What a helical, lysine-rich patch asks of a nanobody

How does a small binder hold a surface that is oily in one spot and charged in the next? Buried oily side chains favor contact with each other, while charged ones need a partner of opposite sign, so each loop must match its own stretch of the site. The target here is a plasmid stabilization protein from Verrucomicrobiales, perhaps one domain of it, and the binder is a nanobody. No laboratory test stands behind any of this: structures and binding outcomes alike are computed by models.

Target sequence: MSKDKLPFRLHPEADREAIAATKWITEDDPYQGSLFKDALTSAIRKAQEQWTIYRVFDGEYRKIRVGKFTYAIIFRVQNEEIQILAVMHLHRKPGYWKERSETWSE
Starting nanobody: QVQLVESGGGLVRPGGSLRLSCAASGSISSFFFMGWYRQAPGKQRELVARIWSDGSTSYADSVKGRFTISRDNAKNAVYLQMNSLKPEDTAVYYCNAALLSDDFEDYWGQGTQVTVSS

This is the structural model for those sequences.
Amino acid sequence: MSKDKLPFRLHPEADREAIAATKWITEDDPYQGSLFKDALTSAIRKAQEQWTIYRVFDGEYRKIRVGKFTYAIIFRVQNEEIQILAVMHLHRKPGYWKERSETWSE
Amino acid sequence: QVQLVESGGGLVRPGGSLRLSCAASGSISSFFFMGWYRQAPGKQRELVARIWSDGSTSYADSVKGRFTISRDNAKNAVYLQMNSLKPEDTAVYYCNAALLSDDFEDYWGQGTQVTVSS
């Protein structure tokens, strides 16, 4: 495993979810909004550098919790790239992002 | 490397308008968000307005209906239109931008003074 980090891509719907989560948290408490952005950035970096330690679930997907928040990034590793499919609130039913993985062109 | 430069501040009477500009050296469509903060003497820096990568916006309650944030990708610029200005809007206004990256640091401009006084 290379010590260098893999590049990442954020699915457009995952980008919208990241924005929505950050806005919602910021509107409640701007300080928590800042912490969420940092935690999300850190979760993405962990996927880029250490993806192998996050076990595969439900076929090809991996997840990393966003700090102490009730969110996780859902991602897969393909073509030496971290492909982030969702920024999921943990109270949602898992699997809604599977259409994203099927329709997301390289 | 992102560099942010603000302009458009000045002295204006209550009820007047100003338009702040922020010129970015990189593409602003790649930012997770870009925004405007302000800081009055002796006060903490506070968020004024933010524009997100999907084009949506958010505003502090104190400026809703009076201020509008927008962007122009062709000019690589982000703007804050400030109408119906009040003395309490007096502050240094800072442009701010953030990426989703390994770097936790936001980017900040040097600030532009806005003074609302009769």
């Amino acid at each position: 495993m290379s010590k260098d980090k893999l590049p990442f891509r954020l699915h457009p719907e995952a980008d919208r979810e990241a924005i929505a989560a950050t806005k919602w948290i910021t509107e409640d408490d701007p300080y928590q909004g800042s912490l969420f952005k940092d935690a999300l950035t850190s979760a993405i970096r962990k996927a880029q550098e250490q993806w192998t330690i996050y076990r595969v679930f439900d076929g090809e997907y991996r997840k990393i919790r966003v700090g102490k928040f009730t969110y996780a990034i859902i991602f897969r590793v393909q073509n030496e790239e971290i492909q982030i499919l969702a920024v999921m609130h943990l109270h949602r039913k898992p699997g809604y992002w599977k259409e994203r993985s099927e329709t997301w062109s390289e | 490397q992102v560099q942010l430069v603000e302009s458009g501040g000045g002295l204006v009477r209550p009820g007047g308008s100003l338009r702040l500009s922020c010129a970015a050296s990189g593409s602003i469509s790649s930012f997770f968000f870009m925004g405007w903060y302000r800081q009055a003497p002796g006060k903490q820096r506070e968020l004024v307005a933010r524009i997100w990568s999907d084009g949506s916006t958010s505003y502090a309650d104190s400026v809703k209906g009076r201020f509008t944030i927008s962007r122009d990708n062709a000019k690589n610029a982000v703007y804050l239109q400030m109408n119906s200005l009040k003395p309490e809007d007096t502050a240094v206004y800072y442009c701010n931008a953030a990426l989703l990256s390994d770097d936790f640091e936001d980017y900040w401009g040097q600030g532009t003074q806005v003074t609302v006084s009769s």

Residues are numbered sequentially along each chain. The site is mostly helical. Its oily residues include Ile19, Leu40 and Ile44; its basic ones include Lys5, Lys23, Lys37 and Arg45; Asp15 is acidic. In the starting model, the nanobody's CDR1 and CDR2 cover the Ile19 side, and CDR3 reaches Leu40, Ile44 and the basic residues near them. This design is the first parent sequence.

1. Would p.Leu100Trp + p.Asp106Tyr strengthen how the binder grips the target?
Result: No, the pair is predicted to weaken the grip, and the parent sequence stays. In CDR3, Leu100 rests against the target's Leu40 and Ile44, while Asp106 forms a salt bridge with its Lys37. The model finds no dependable placement for either newcomer. Tyr106 has no negative charge to offer Lys37, which may contribute, but the two swaps are not separated.

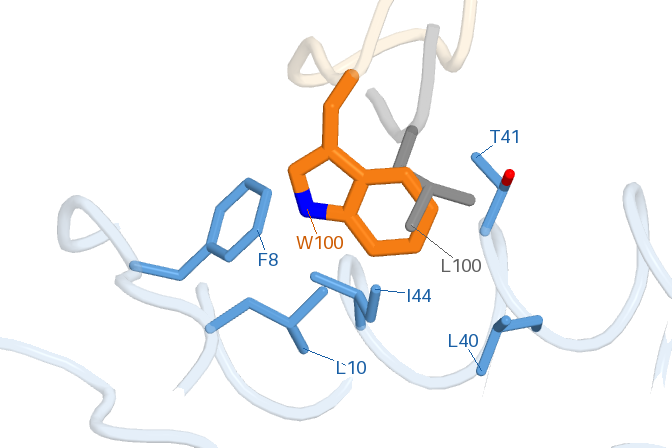
Close-up of p.Leu100Trp laid onto the parent pose, with the old side chain gray, the new one orange, and target residues Leu40, Thr41 and Ile44 among those in blue. Each close-up shows one of several predicted models, with close polar atoms joined by dashes; a bond that most other predictions lack is treated as absent in the text.

2. Were the binder to carry p.Ser56Tyr + p.Leu99Gln, how would it fare against the target relative to the parent sequence?
Result: Likely worse, so the parent sequence is kept. Ser56, in CDR2, hydrogen-bonds to the target's Lys23; Leu99, in CDR3, only grazes Thr41. Neither replacement gets a reliable modelled position. Tyrosine is much larger than serine, so crowding near Lys23 is one possible reason.

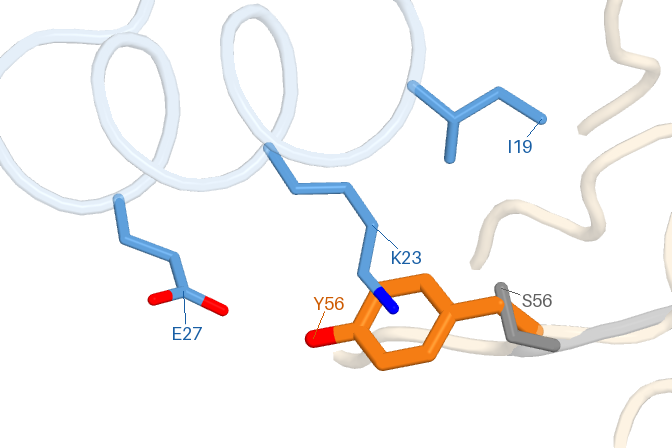
Close-up of p.Ser56Tyr laid onto the parent pose, near target residues Ile19, Lys23 and Glu27.

3. Report the expected binding outcome of p.Ser56Ala + p.Phe104Leu relative to the parent sequence.
Result: Likely impaired, and the parent sequence remains in place. Ser56 again starts with its hydrogen bond to Lys23, and Phe104 of CDR3 lies against the target's Asp38, Thr41, Ser42 and Arg45. The variant's contacts cannot be modelled with confidence. Alanine has no hydroxyl and leucine no aromatic ring, so either loss could matter.

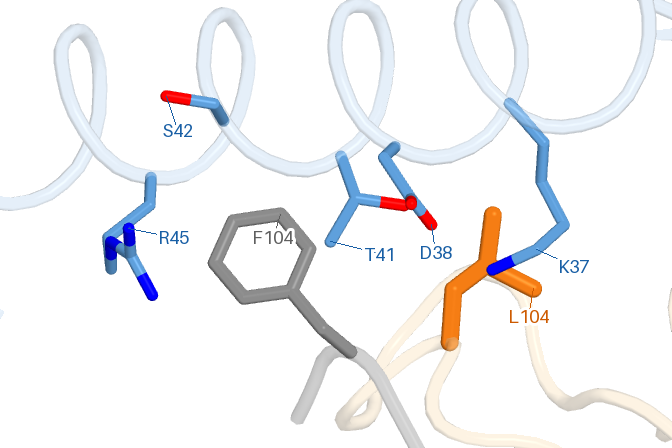
Close-up of p.Phe104Leu laid onto the parent pose, near target residues Lys37, Asp38, Thr41, Ser42 and Arg45.

4. Could I trouble you to assess whether p.Phe33Tyr + p.Ser53Ile turns this nanobody into a better or a worse binder?
Result: A worse binder, by prediction; the parent sequence is unchanged. Phe33 in CDR1 lies against the target's Lys37, and Ser53 in CDR2 hydrogen-bonds to Asp15. No firm arrangement emerges for Tyr33 or Ile53. Isoleucine's side chain is nonpolar and cannot replace that hydrogen bond, a plausible part of the loss.

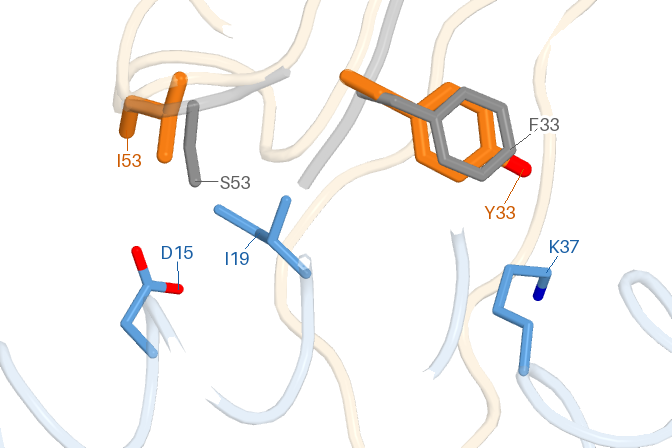
Close-up of p.Ser53Ile and p.Phe33Tyr laid onto the parent pose, near target residues Asp15, Ile19 and Lys37.

5. Claim: the p.Asp54Phe + p.Leu100Trp variant and the parent sequence bind the target about equally. True or false?
Result: False; the variant is predicted to bind worse, and the parent sequence holds. Asp54 of CDR2 sits against the target's Ile19, and Leu100 against Leu40 and Ile44. Both new aromatics lack a trustworthy pose. Phe54 might be expected to suit oily Ile19, so the contacts alone do not explain the result.

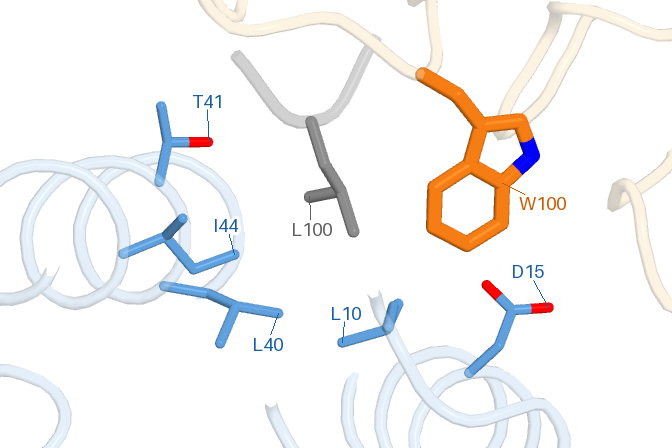
Close-up of p.Leu100Trp laid onto the parent pose, near target residues Leu10, Asp15, Leu40, Thr41 and Ile44.

6. Comment on whether p.Leu100Asp + p.Ser101Gly favors or disfavors binding to the target.
Result: It is predicted to disfavor binding, so the parent sequence carries on. Leu100 makes the oily contact with the target's Leu40 and Ile44; its CDR3 neighbor Ser101 just brushes Thr41. Confident contacts are absent for both replacements. A charged aspartate is a poor match for two oily residues, which probably counts against the pair.

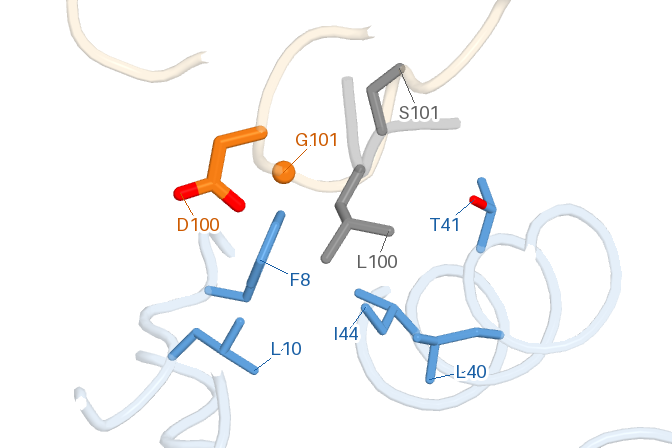
Close-up of p.Leu100Asp and p.Ser101Gly laid onto the parent pose, near target residues Phe8, Leu10, Leu40, Thr41 and Ile44.

7. Would p.Ser56Tyr + p.Phe104Tyr strengthen how the binder grips the target?
Result: No, the grip is expected to weaken, and the parent sequence stands. Ser56 gives up its place beside the target's Lys23, and Phe104 its place against Asp38, Thr41, Ser42 and Arg45. The model commits to neither tyrosine. Tyr104 keeps the ring but adds a polar hydroxyl, which may be unwelcome there; Tyr56 may simply be too big.

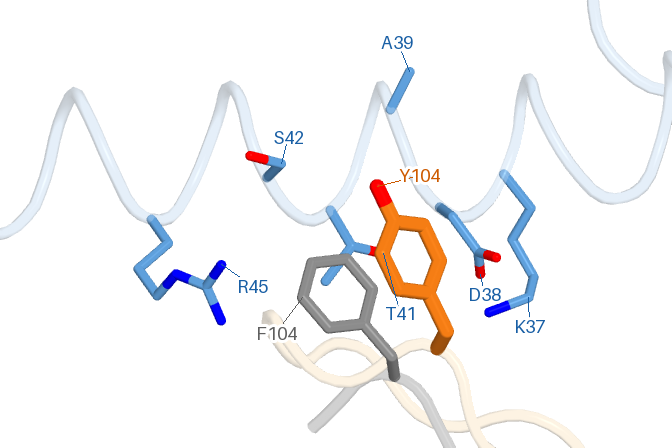
Close-up of p.Phe104Tyr laid onto the parent pose, near target residues Asp38, Thr41, Ser42 and Arg45.

8. Were the binder to carry p.Ser53Gly + p.Asp102Ser, how would it fare against the target relative to the parent sequence?
Result: Likely worse, leaving the parent sequence as it was. Ser53 hydrogen-bonds to the target's Asp15. Asp102, in CDR3, forms a salt bridge with Lys5 and a backbone hydrogen bond to Arg45, though it also lies near the like-charged Glu49. Neither new residue is placed convincingly. Serine lacks the charge that pairs with Lys5, a likely cost.

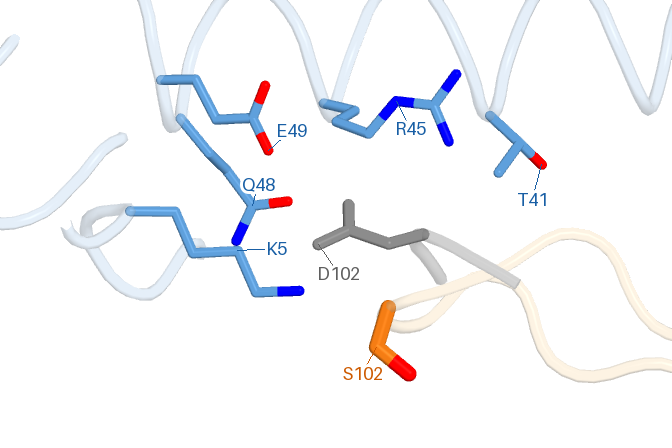
Close-up of p.Asp102Ser laid onto the parent pose, near target residues Lys5, Thr41, Arg45, Gln48 and Glu49.

9. Report the expected binding outcome of p.Ser53Lys + p.Thr57Ser relative to the parent sequence.
Result: Likely improved, by a large margin, so this variant becomes the new parent sequence. Ser53's hydrogen bond to the target's Asp15 gives way to a salt bridge from Lys53. Residue 57, also in CDR2, touches Lys23 lightly before the swap, and Lys23 and Glu27 lightly after it. The binder's Arg50 gains a hydrogen bond to Thr26. Opposite charges at Lys53 and Asp15 offer a natural reason, though the swaps arrive together.

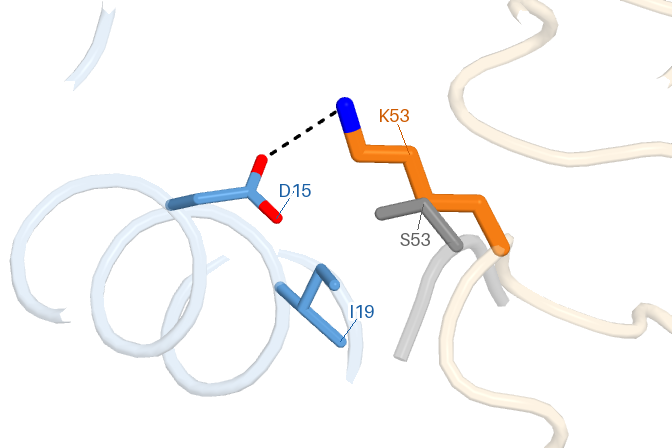
Close-up of p.Ser53Lys, near target residues Asp15 and Ile19.

10. Could I trouble you to assess whether p.Phe33Gln + p.Ser56Tyr turns this nanobody into a better or a worse binder?
Result: A much worse binder, by prediction; the parent sequence from trial 9 remains. Phe33 lies against the target's Lys37, and Ser56 now has only a light touch on Lys23. Gln33 and Tyr56 both lack a credible modelled position. Glutamine removes an aromatic ring and tyrosine adds bulk, and either may be at fault.

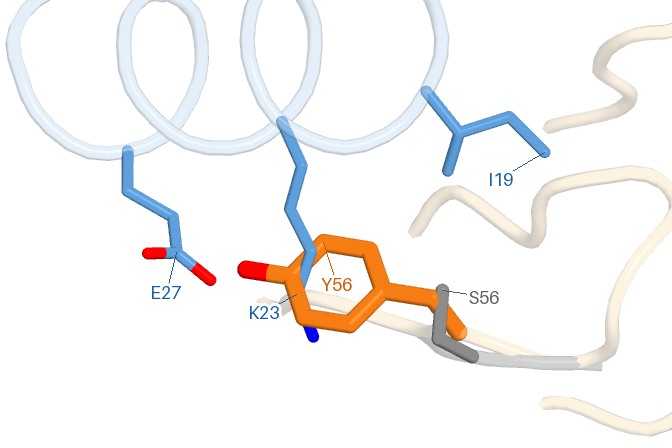
Close-up of p.Ser56Tyr laid onto the parent pose, near target residues Ile19, Lys23 and Glu27.

11. Claim: the p.Ser56Glu + p.Asp103Ser variant and the parent sequence bind the target about equally. True or false?
Result: False; the variant is predicted to bind far worse, and the parent sequence is retained. Yet its contacts look richer: Glu56 forms a salt bridge with the target's Lys23, as does the binder's Asp54, and Lys53 now lies against Ile19. In CDR3, residue 103 touches Thr41 only lightly before and after. The contacts do not explain this result.

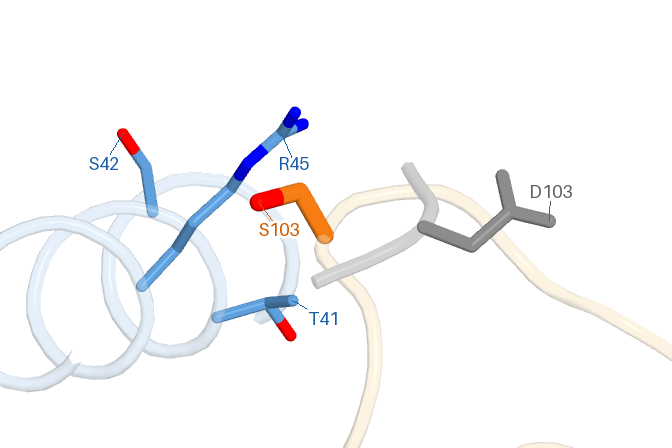
Close-up of p.Asp103Ser, near target residues Thr41, Ser42 and Arg45.

12. Comment on whether p.Asp54Ile + p.Phe104Tyr favors or disfavors binding to the target.
Result: It is predicted to disfavor binding strongly, so the parent sequence persists. Asp54 sits against the target's Ile19, and Phe104 against Thr41 and Ser42. The modelled pose is unreliable for both new side chains. Tyrosine's added polarity may again be a poor fit at 104, but the pairing leaves that open.

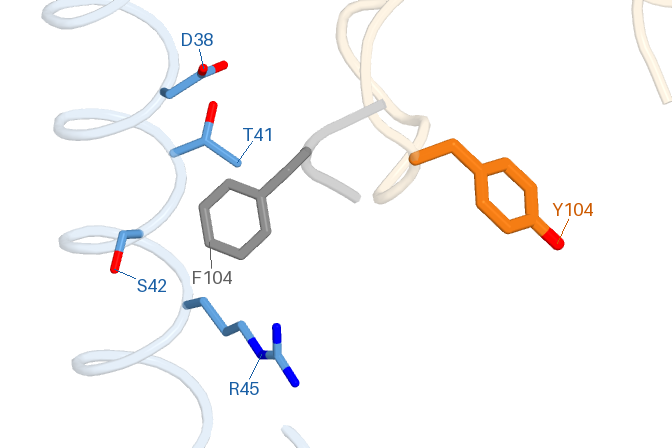
Close-up of p.Phe104Tyr laid onto the parent pose, near target residues Asp38, Thr41, Ser42 and Arg45.

13. Would p.Trp52Val + p.Phe104Asn strengthen how the binder grips the target?
Result: No, it is expected to weaken the grip severely, and the parent sequence is not displaced. Trp52 of CDR2 spans the target's Ile19, Thr22 and Lys23; Phe104 covers Thr41 and Ser42. The model cannot place the replacements securely. Both swaps trade a broad aromatic for something smaller, so lost contact area is a reasonable suspect.

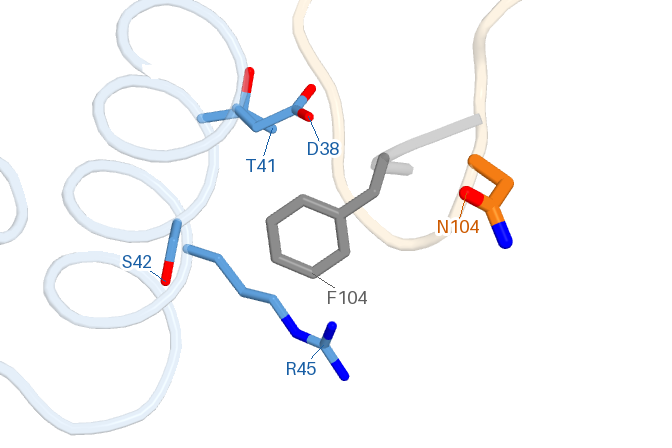
Close-up of p.Phe104Asn laid onto the parent pose, near target residues Asp38, Thr41, Ser42 and Arg45.

14. Were the binder to carry p.Phe32Tyr + p.Ser56Phe, how would it fare against the target relative to the parent sequence?
Result: Likely far worse, so the parent sequence keeps its place. Phe32 of CDR1 nestles against the target's Ala18, Ile19, Thr22 and Lys37, while Ser56 grazes Lys23. Neither new residue has a position worth trusting. Phe56 is large and nonpolar where a small polar residue stood, which may hurt.

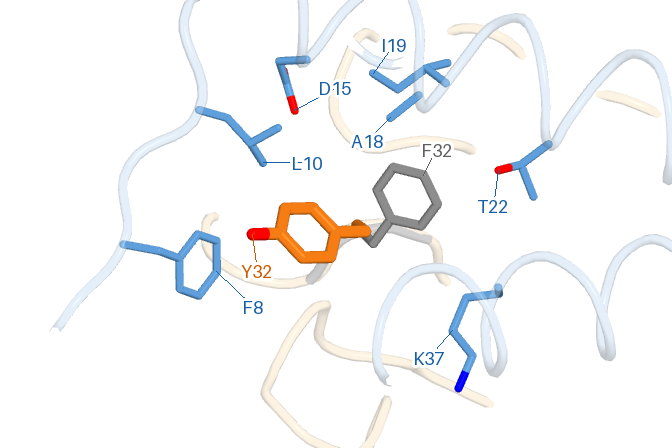
Close-up of p.Phe32Tyr laid onto the parent pose, with target residues Ala18, Ile19, Thr22 and Lys37 among those drawn.

15. Report the expected binding outcome of p.Lys53Tyr + p.Ser101Val relative to the parent sequence.
Result: Likely impaired, and heavily; the parent sequence is still the one to beat. Lys53 holds the salt bridge with the target's Asp15, and Ser101 lightly touches Thr41. No solid contacts can be assigned to Tyr53 or Val101. Tyrosine carries no positive charge for Asp15, a probable contributor.

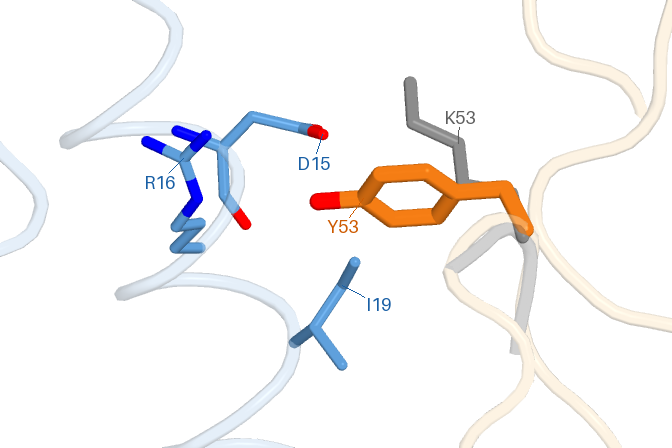
Close-up of p.Lys53Tyr laid onto the parent pose, near target residues Asp15, Arg16 and Ile19.

16. Could I trouble you to assess whether p.Ser56Trp + p.Ser101His turns this nanobody into a better or a worse binder?
Result: A far worse binder, by prediction, and the parent sequence does not change. Both serines make only slight contact, Ser56 with the target's Lys23 and Ser101 with Thr41. The replacements have no well-supported placement. Each is much bulkier than serine, so crowding is possible at either position.

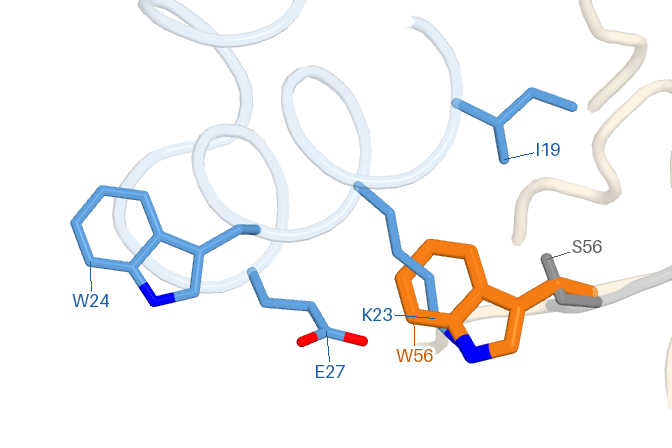
Close-up of p.Ser56Trp laid onto the parent pose, near target residues Ile19, Lys23, Trp24 and Glu27.

17. Claim: the p.Ser57Thr + p.Leu99His variant and the parent sequence bind the target about equally. True or false?
Result: False; the variant is predicted to bind far better, and it becomes the parent sequence. Thr57, a return to the starting residue, keeps the same light touches on the target's Lys23 and Glu27. At 99, a light touch on Lys37 and Thr41 becomes a hydrogen bond to Lys37 from the binder's backbone, not from the histidine side chain. Elsewhere, Leu100 reaches Leu10, Asp102 forms a salt bridge with Arg45, and Asp103 forms one with Lys5. Arg50 loses its hydrogen bond to Thr26, and Phe104 its contact with Ser42. The added charge pairs may explain the gain, but neither swap is tested alone.

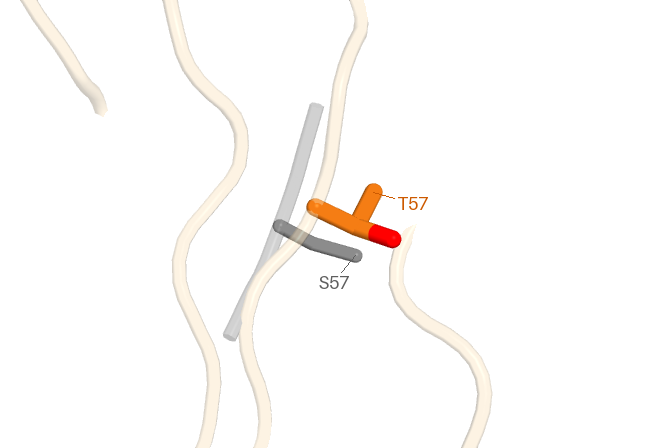
Close-up of p.Ser57Thr, with no target residue close enough to be drawn.

The trial 17 design is the overall best, predicted to bind far better than the starting nanobody. It differs from it at only two positions, Lys53 and His99.

Final nanobody: QVQLVESGGGLVRPGGSLRLSCAASGSISSFFFMGWYRQAPGKQRELVARIWKDGSTSYADSVKGRFTISRDNAKNAVYLQMNSLKPEDTAVYYCNAAHLSDDFEDYWGQGTQVTVSS

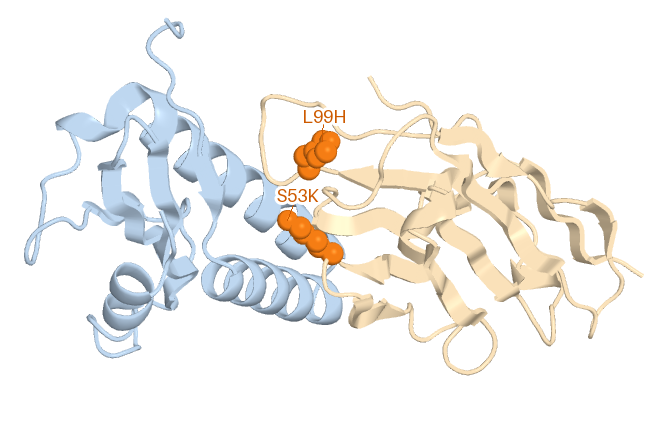
The whole final complex, with the target pale blue, the binder pale orange, and side chains that differ from the start shown as orange spheres.

What does this target want from a binder? The predictions favor a positive charge at position 53, facing the target's Asp15: lysine appears in a much improved pair, while isoleucine, glycine and tyrosine all appear in losing ones. They favor acids in CDR3 facing the basic patch, with Asp102 and Asp103 near Lys5 and Arg45, and Asp106 at Lys37. Leu100 suits the oily pocket of Leu10, Leu40 and Ile44, where tryptophan and aspartate both come with losses. Phe32 and Trp52 cover the Ile19 side, and the single swap tried at each accompanies a large loss. Phe104 is best left alone, since leucine, tyrosine and asparagine all fare poorly, although it is not a leading contact in the final model. At 56, small, polar serine is the safest choice: alanine, glutamate and every large aromatic tried there come with losses. Asp54 also looks worth keeping, for reasons the contacts leave unclear. Every trial changes two residues at once, so these are leanings about positions, not proof for any single swap.